Engineer: The target is a K Homology domain-containing protein from Mesangiospermae, possibly just one domain of it: MYRGSQPAIITSTTVEVVVPRSLVPIIHGEDGACLKQIRQFSDAKITITEPKPGSAETVIIISGTPEQTHAAQSLIQAFVMSERESA

The starting nanobody, numbered sequentially along the chain, is: EVQLVESGGGLVQAGGSLRLFCAASGFTDSSSPMAWLRQAPGKRREWVALIESNGRTLYADSVKDRFTISRDNAKNTVSLQMNSLKPEDTAIYFCARLYDLFNYLWGQGTQVTVSS

Predicted structure:
């Protein structure tokens, strides 16, 4: 058996975003609609971790190219901004 | 001090068009994404359109194919072309600059009123 010759040339990055756990429902959206849109827009892998017991924060893990992770963060911010600024 | 100023709002008949403008004053960073949000009376503020620094765009389902966001980095402006307007589009429209998840700047808004 010989090694494959095709290198992995695309640099994948992982971004960890610490957020208040109160923002998780906003980022998910009703029936996960917001999270689905974030994934579709960015094409990034997004995982919302379970917060540790007693923690007020949780971590969102975003993986992909720099362009993909940046797009995911941008849309997450737009959803958070929509809810936080509502009367 | 950096400020965002929206303009171009007004009264328009249903089916009509308007173009909103957002200009930044003071020192600005052109690498940040920009967005338009709107708030109708008695309703939550909702995002409308987003444009990345590289020009990639996204729209809320309610305005897709009717609204177009664009940016001019040389003039430090963002615009929103709104076509086929409906009474449901009546709102105060806000321009926003998104620095990171918790840091954003937005203006005072411009009123758009669509009459039936």
């Amino acid at each position: 058996m010989y090694r494959g010759s095709q290198p992995a040339i695309i640099t994948s990055t992982t971004v960890e975003v610490v957020v208040p756990r109160s923002l998780v429902p906003i980022i998910h959206g009703e029936d996960g609609a917001c999270l689905k849109q974030i994934r579709q827009f960015s094409d990034a892998k997004i995982t919302i971790t379970e917060p540790k017991p007693g923690s007020a924060e949780t971590v969102i893990i975003i993986s992909g190219t720099p362009e993909q992770t940046h797009a995911a963060q941008s849309l997450i911010q737009a959803f958070v901004m929509s809810e936080r600024e509502s009367a | 001090e950096v400020q965002l100023v929206e303009s171009g709002g007004g009264l328009v008949q249903a089916g009509g068009s308007l173009r909103l403008f957002c200009a930044a004053s003071g020192f600005t960073d052109s690498s940040s994404p920009m967005a338009w949000l709107r708030q109708a009376p008695g309703k939550r503020r909702e995002w409308v359109a987003l444009i990345e620094s590289n020009g990639r765009t996204l729209y809320a389902d309610s305005v897709k194919d009717r609204f177009t966001i664009s940016r001019d980095n040389a003039k430090n402006t963002v615009s929103l072309q709104m076509n086929s307007l409906k009474p449901e589009d009546t709102a105060i429209y806000f321009c926003a600059r998104l620095y990171d998840l918790f840091n954003y700047l937005w203006g005072q808004g411009t009123q758009v009123t669509v009459s039936s």

Analyst: Every structure and binding outcome here is computed, and none is measured.

Engineer: The first design combines R56E and L101P. Binder R56, in CDR2, lies against target F41 and hydrogen-bonds to its backbone, while L101, in CDR3, touches target V19, I76 and Q77. What happens?

Analyst: The pair is predicted to be deleterious, so the start remains the baseline. No reliable binding arrangement emerges. Glutamate cannot donate arginine's hydrogen bond and proline restricts the loop, so either could be responsible.

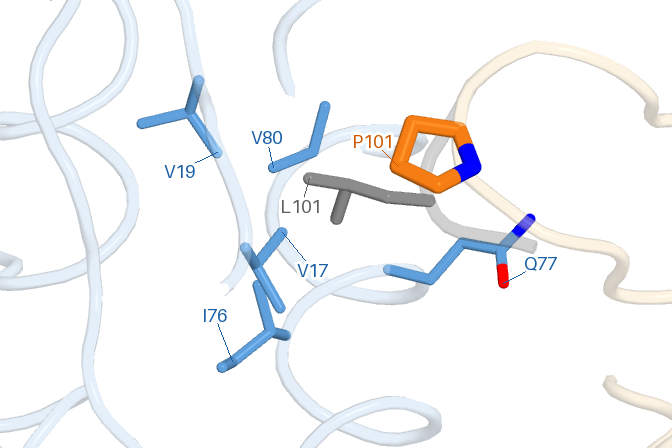
L101P laid onto the earlier pose near target V19, I76 and Q77, with the old side chain gray, the new one orange and target residues blue. These views use one predicted model apiece and draw its polar contacts as dashes; the discussion ignores those that don't recur across predictions.

Engineer: What about L101H with L50G? Binder L50, in CDR2, rests against target F41 and S74.

Analyst: This design is a poorer predicted binder and is dropped. Its placement on the target is uncertain too. Removing one hydrophobic side chain and making another more polar could each weaken the packing.

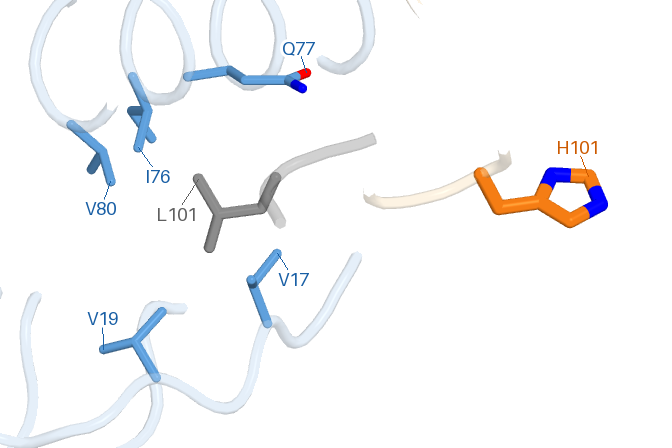
L101H laid onto the earlier pose near target V19, I76 and Q77.

Engineer: Suppose L101I comes with L98F. Binder L98, also in CDR3, contacts target Q77 and M81.

Analyst: That is predicted to be neutral, and the baseline stays. F98 keeps those partners and adds target A78, while I101 trades V19 for V17 and V80. The hydrogen bond from binder E52 to target S74 disappears. Both replacements are hydrophobic, which may explain the tolerance.

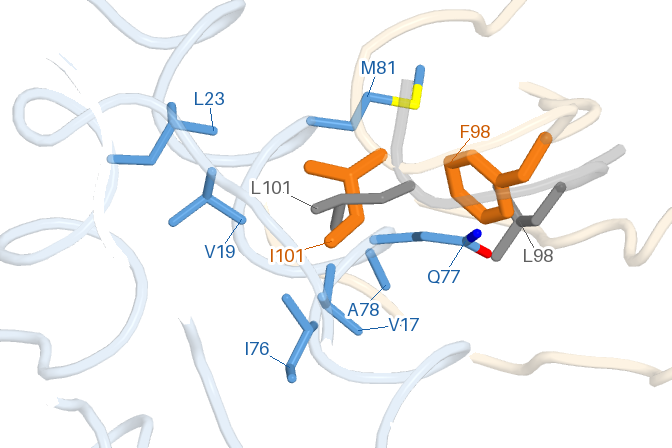
L101I and L98F among target V17, V19, Q77, A78 and M81.

Engineer: And Y99V? That CDR3 tyrosine only grazes target Q77.

Analyst: It comes out level in the prediction and is not kept. Valine is just as marginal a contact, so this side chain probably contributes little. Elsewhere, binder N54 gains a hydrogen bond to target E67, with no evident benefit.

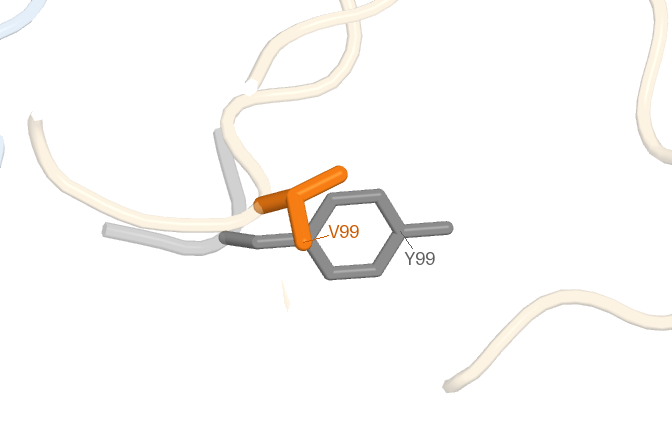
Y99V, with no target residue near enough to be drawn.

Engineer: Next are L101V and N103R. Binder N103, in CDR3, hydrogen-bonds through its backbone to target Q77.

Analyst: The score is about the same, so neither carries forward. V101 touches only target V17, R103 keeps the backbone bond, and binder Y104 gains a hydrogen bond to target R84. A backbone contact can plausibly survive a very different side chain.

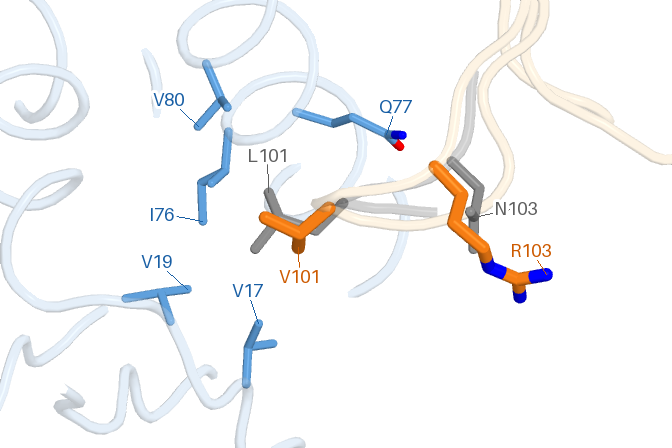
L101V and N103R near target V17, V19, I76, Q77 and V80.

Engineer: Binder E52, in CDR2, hydrogen-bonds to target S74. How does E52L fare?

Analyst: It comes out far ahead in the prediction and becomes the baseline. Leucine gives up the hydrogen bond and settles against target F41 and A71, both on helices. That patch is nonpolar, so covering it with leucine is probably more favorable than holding a charged group beside it.

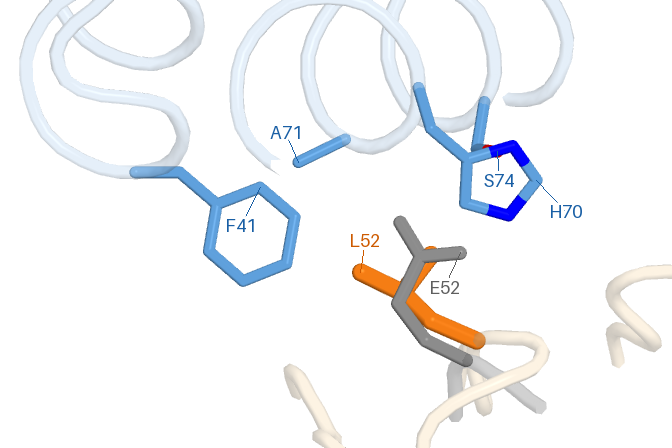
E52L beside target F41, H70, A71 and S74.

Engineer: Now take L50F with S53M, both in CDR2. In this baseline, L50 touches target F41, S74 and L75, and S53 contacts and hydrogen-bonds to target H70.

Analyst: The design is expected to be a much weaker binder, and we set it aside. F50 keeps the same partners, M53 finds no lasting one, and binder framework residue W47 loses target A78. The larger ring may crowd the interface, or the lost serine bond may matter, but these effects cannot be separated.

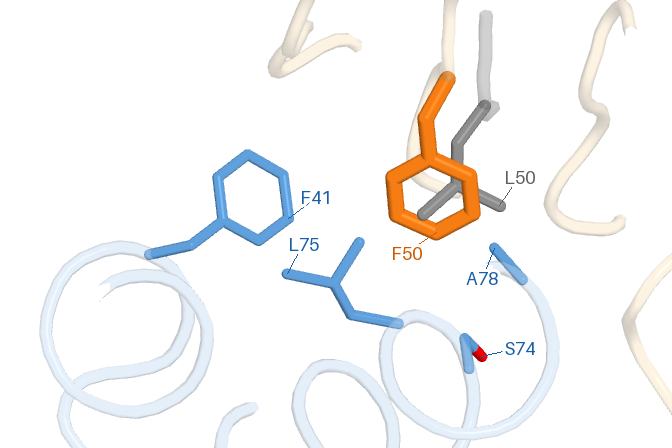
L50F near target F41, S74, L75 and A78.

Engineer: What does Y104E do? This CDR3 tyrosine leans on target M81.

Analyst: It is predicted to be beneficial and joins E52L in the baseline. Glutamate still touches M81, and now contacts and hydrogen-bonds to target Q77 and forms a salt bridge with R84, just past the helix. Binder F102 also reaches target V80. Pairing with these polar neighbors apparently outweighs the contacts lost between binder L50, A96 and L101 and target F41, M81 and I76, respectively.

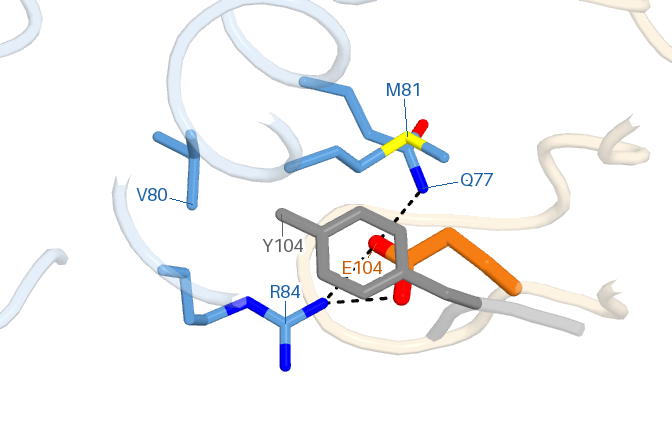
Y104E among target Q77, V80, M81 and R84.

Engineer: Binder L58, in CDR2, sits against target F41 and L75. How about L58K?

Analyst: The prediction is essentially unchanged, so leucine stays. Lysine keeps both contacts and extends to target Q37. Its long hydrocarbon stem can probably stand in for leucine.

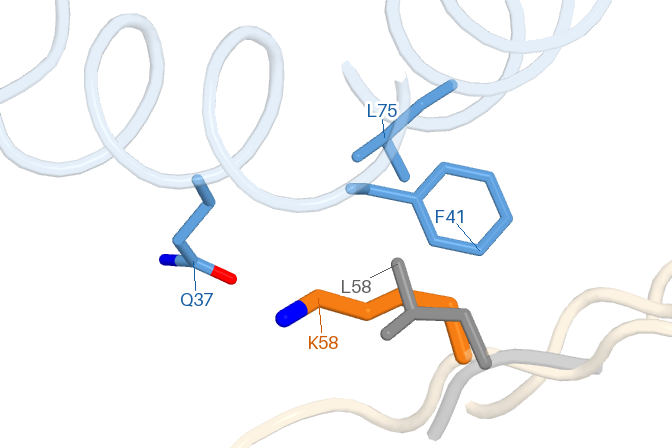
L58K beside target Q37, F41 and L75.

Engineer: Consider L52G with R56K. Binder L52 covers target F41 and A71, and R56 still contacts F41 and bonds to its backbone.

Analyst: This is far inferior by the score and is discarded. G52 hardly reaches F41, whereas K56 retains arginine's contacts and adds a salt bridge to target D43. Packing shifts elsewhere, with some gains, but binder W47 loses target L75 and A78. Uncovering the nonpolar patch at position 52 is the likelier cause.

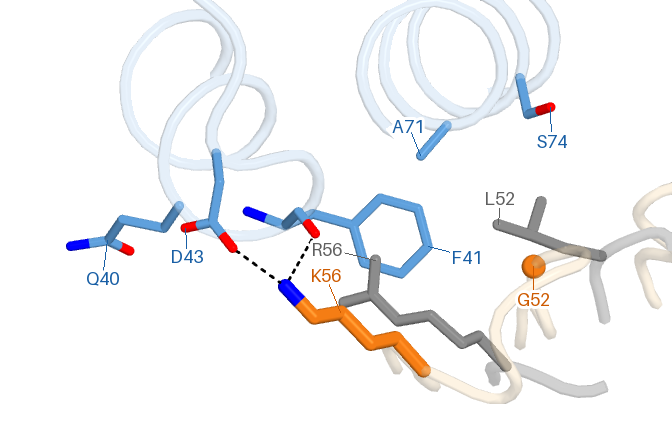
R56K and L52G near target F41, D43, A71 and S74.

Engineer: Then what does R56K do alone to that grip on target F41?

Analyst: It is predicted to be neutral, and the baseline holds. Lysine preserves the packing and the bond to the F41 backbone, and binder L50 regains contact with F41. This points to L52G as the source of the previous loss.

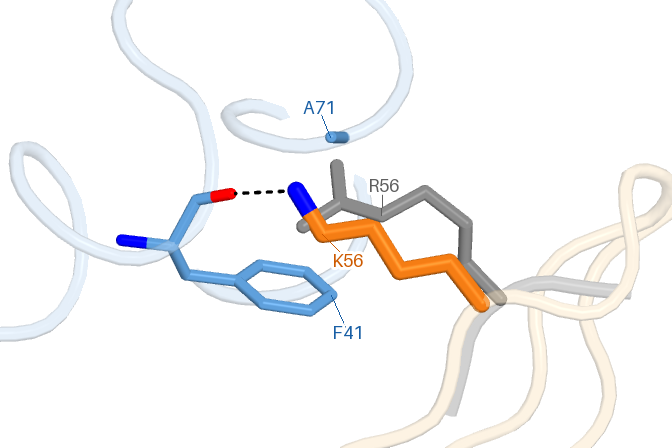
R56K near target F41 and A71.

Engineer: Another design pairs R56I with S53N. Binder R56 holds target F41 as before, while S53 now only brushes target H70.

Analyst: That one falls far behind in the prediction and is not adopted. N53 contacts and hydrogen-bonds to H70, but I56 has no consistent partner. Binder L52 also loses target F41, F102 loses V80, and E104 loses its packing against Q77. Isoleucine's side chain cannot donate a hydrogen bond, which may loosen the interface, though S53N could share the blame.

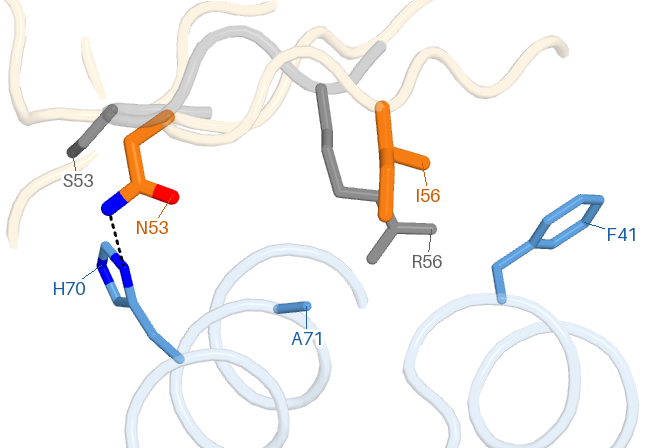
R56I and S53N near target F41, H70 and A71.

Engineer: What if R56K comes with L58A, shortening the leucine that touches target F41 and L75?

Analyst: Together they give a better predicted binder, and both enter the baseline. K56 keeps its hold on F41, and A58 touches F41 but no longer L75. Binder L50 regains F41, and the backbone of binder Y59 gains a hydrogen bond to target Q37. Since R56K alone is neutral, the gain probably comes from alanine, whose small size may let the neighboring backbone approach the target.

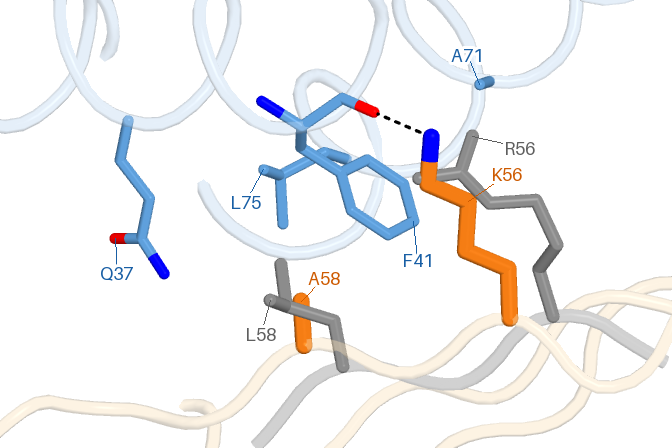
L58A and R56K near target Q37, F41, A71 and L75.

Engineer: Binder D100, in CDR3, makes a backbone hydrogen bond to target Q77. Does D100N change anything?

Analyst: It comes out about even in the prediction, so aspartate stays. The backbone bond persists, although binder F102 loses contact with target R84. The negative charge at position 100 seems dispensable.

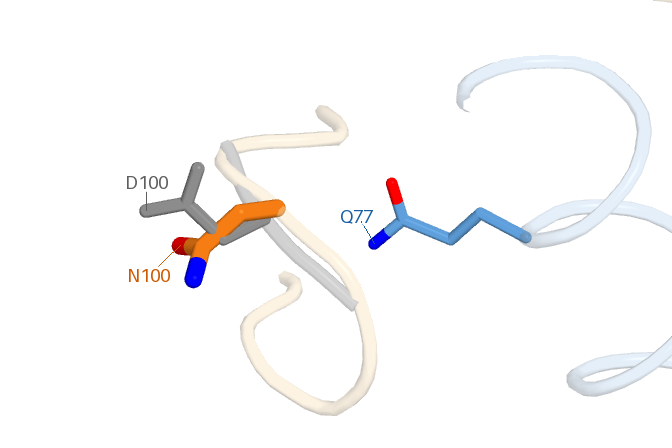
D100N beside target Q77.

Engineer: In CDR1, binder P33 nestles against target H70 and S74. What about P33L?

Analyst: It is inferior by the score, and proline is retained. Leucine touches S74 but not H70, and binder L50 loses target F41. The compact, rigid proline may fit this helix surface more closely.

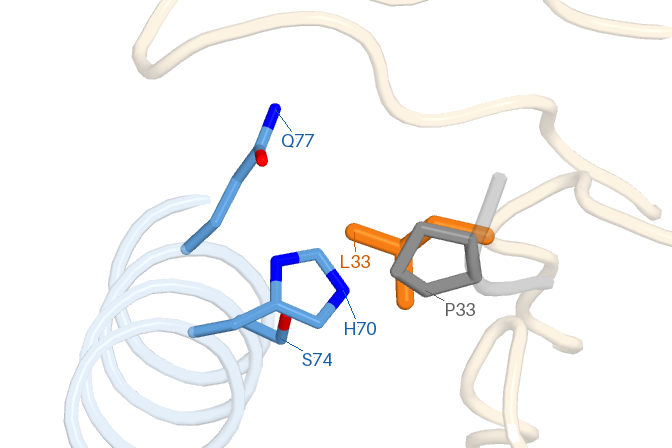
P33L near target H70, S74 and Q77.

Engineer: And L98T, at the binder leucine lying against target Q77 and M81?

Analyst: That is predicted to be strongly deleterious, leaving the baseline as it is. Threonine keeps Q77 but loses M81. Binder L101 picks up target V17, but F102 loses L23, V80 and R84. Since phenylalanine is tolerated here alongside L101I, the position probably needs a sizable hydrophobic side chain to cover M81 and support the loop.

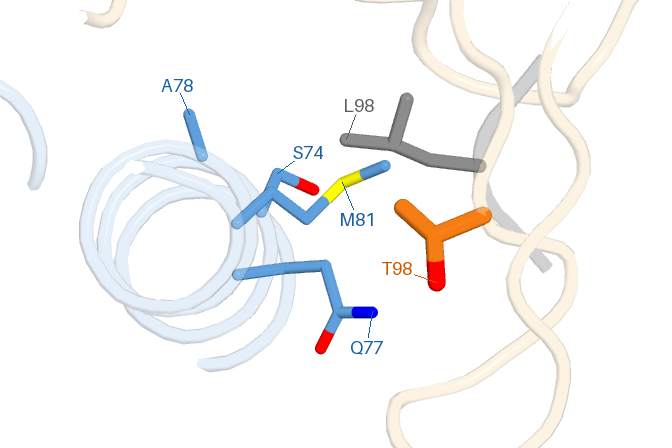
L98T near target S74, Q77, A78 and M81.

Engineer: Which design is best overall?

Analyst: The one carrying E52L, R56K, L58A and Y104E. It is far superior to the start by the score, and its interface is confidently modelled. Its sequence is: EVQLVESGGGLVQAGGSLRLFCAASGFTDSSSPMAWLRQAPGKRREWVALILSNGKTAYADSVKDRFTISRDNAKNTVSLQMNSLKPEDTAIYFCARLYDLFNELWGQGTQVTVSS

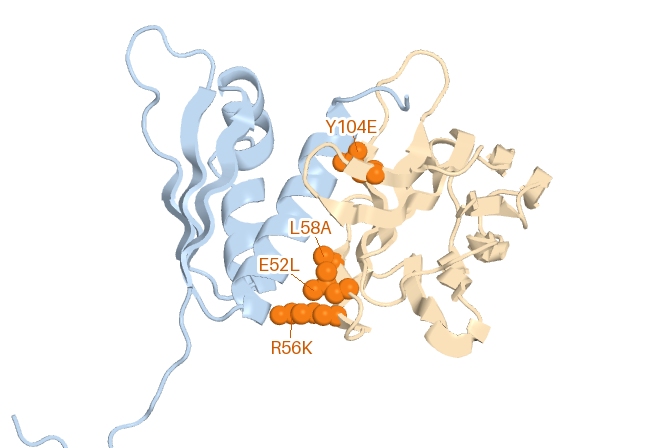
The final complex, with the target pale blue, the binder pale orange and side chains that differ from the start as orange spheres.

Engineer: So what does this target want from a binder?

Analyst: The predictions favor hydrophobic cover for target F41 and the helix face from A71 to M81, with polar partners around it. In the binder's CDR2, that means leucine at 52, small alanine at 58, and lysine or arginine at 56 to bond to the F41 backbone. L50 and compact P33 are best left in place.

In CDR3, they favor a large hydrophobic residue at 98 against target M81, and glutamate at 104 for target Q77 and R84. Binder F102 covers target P20, L23 and V80. Position 101 accepts leucine, isoleucine or valine, and 99, 100 and 103 tolerate the substitutions tried. The binder's framework contributes too, although it is never varied: W47 lies against target L75, A78 and F79, L37 and W106 meet M81, and R44 pairs with E83.

The predictions argue against glutamate or glycine at binder position 52, threonine at 98 and leucine at 33. Glycine or phenylalanine at 50, methionine or asparagine at 53, glutamate or isoleucine at 56, and proline or histidine at 101 are also suspect, but each appears only alongside another mutation.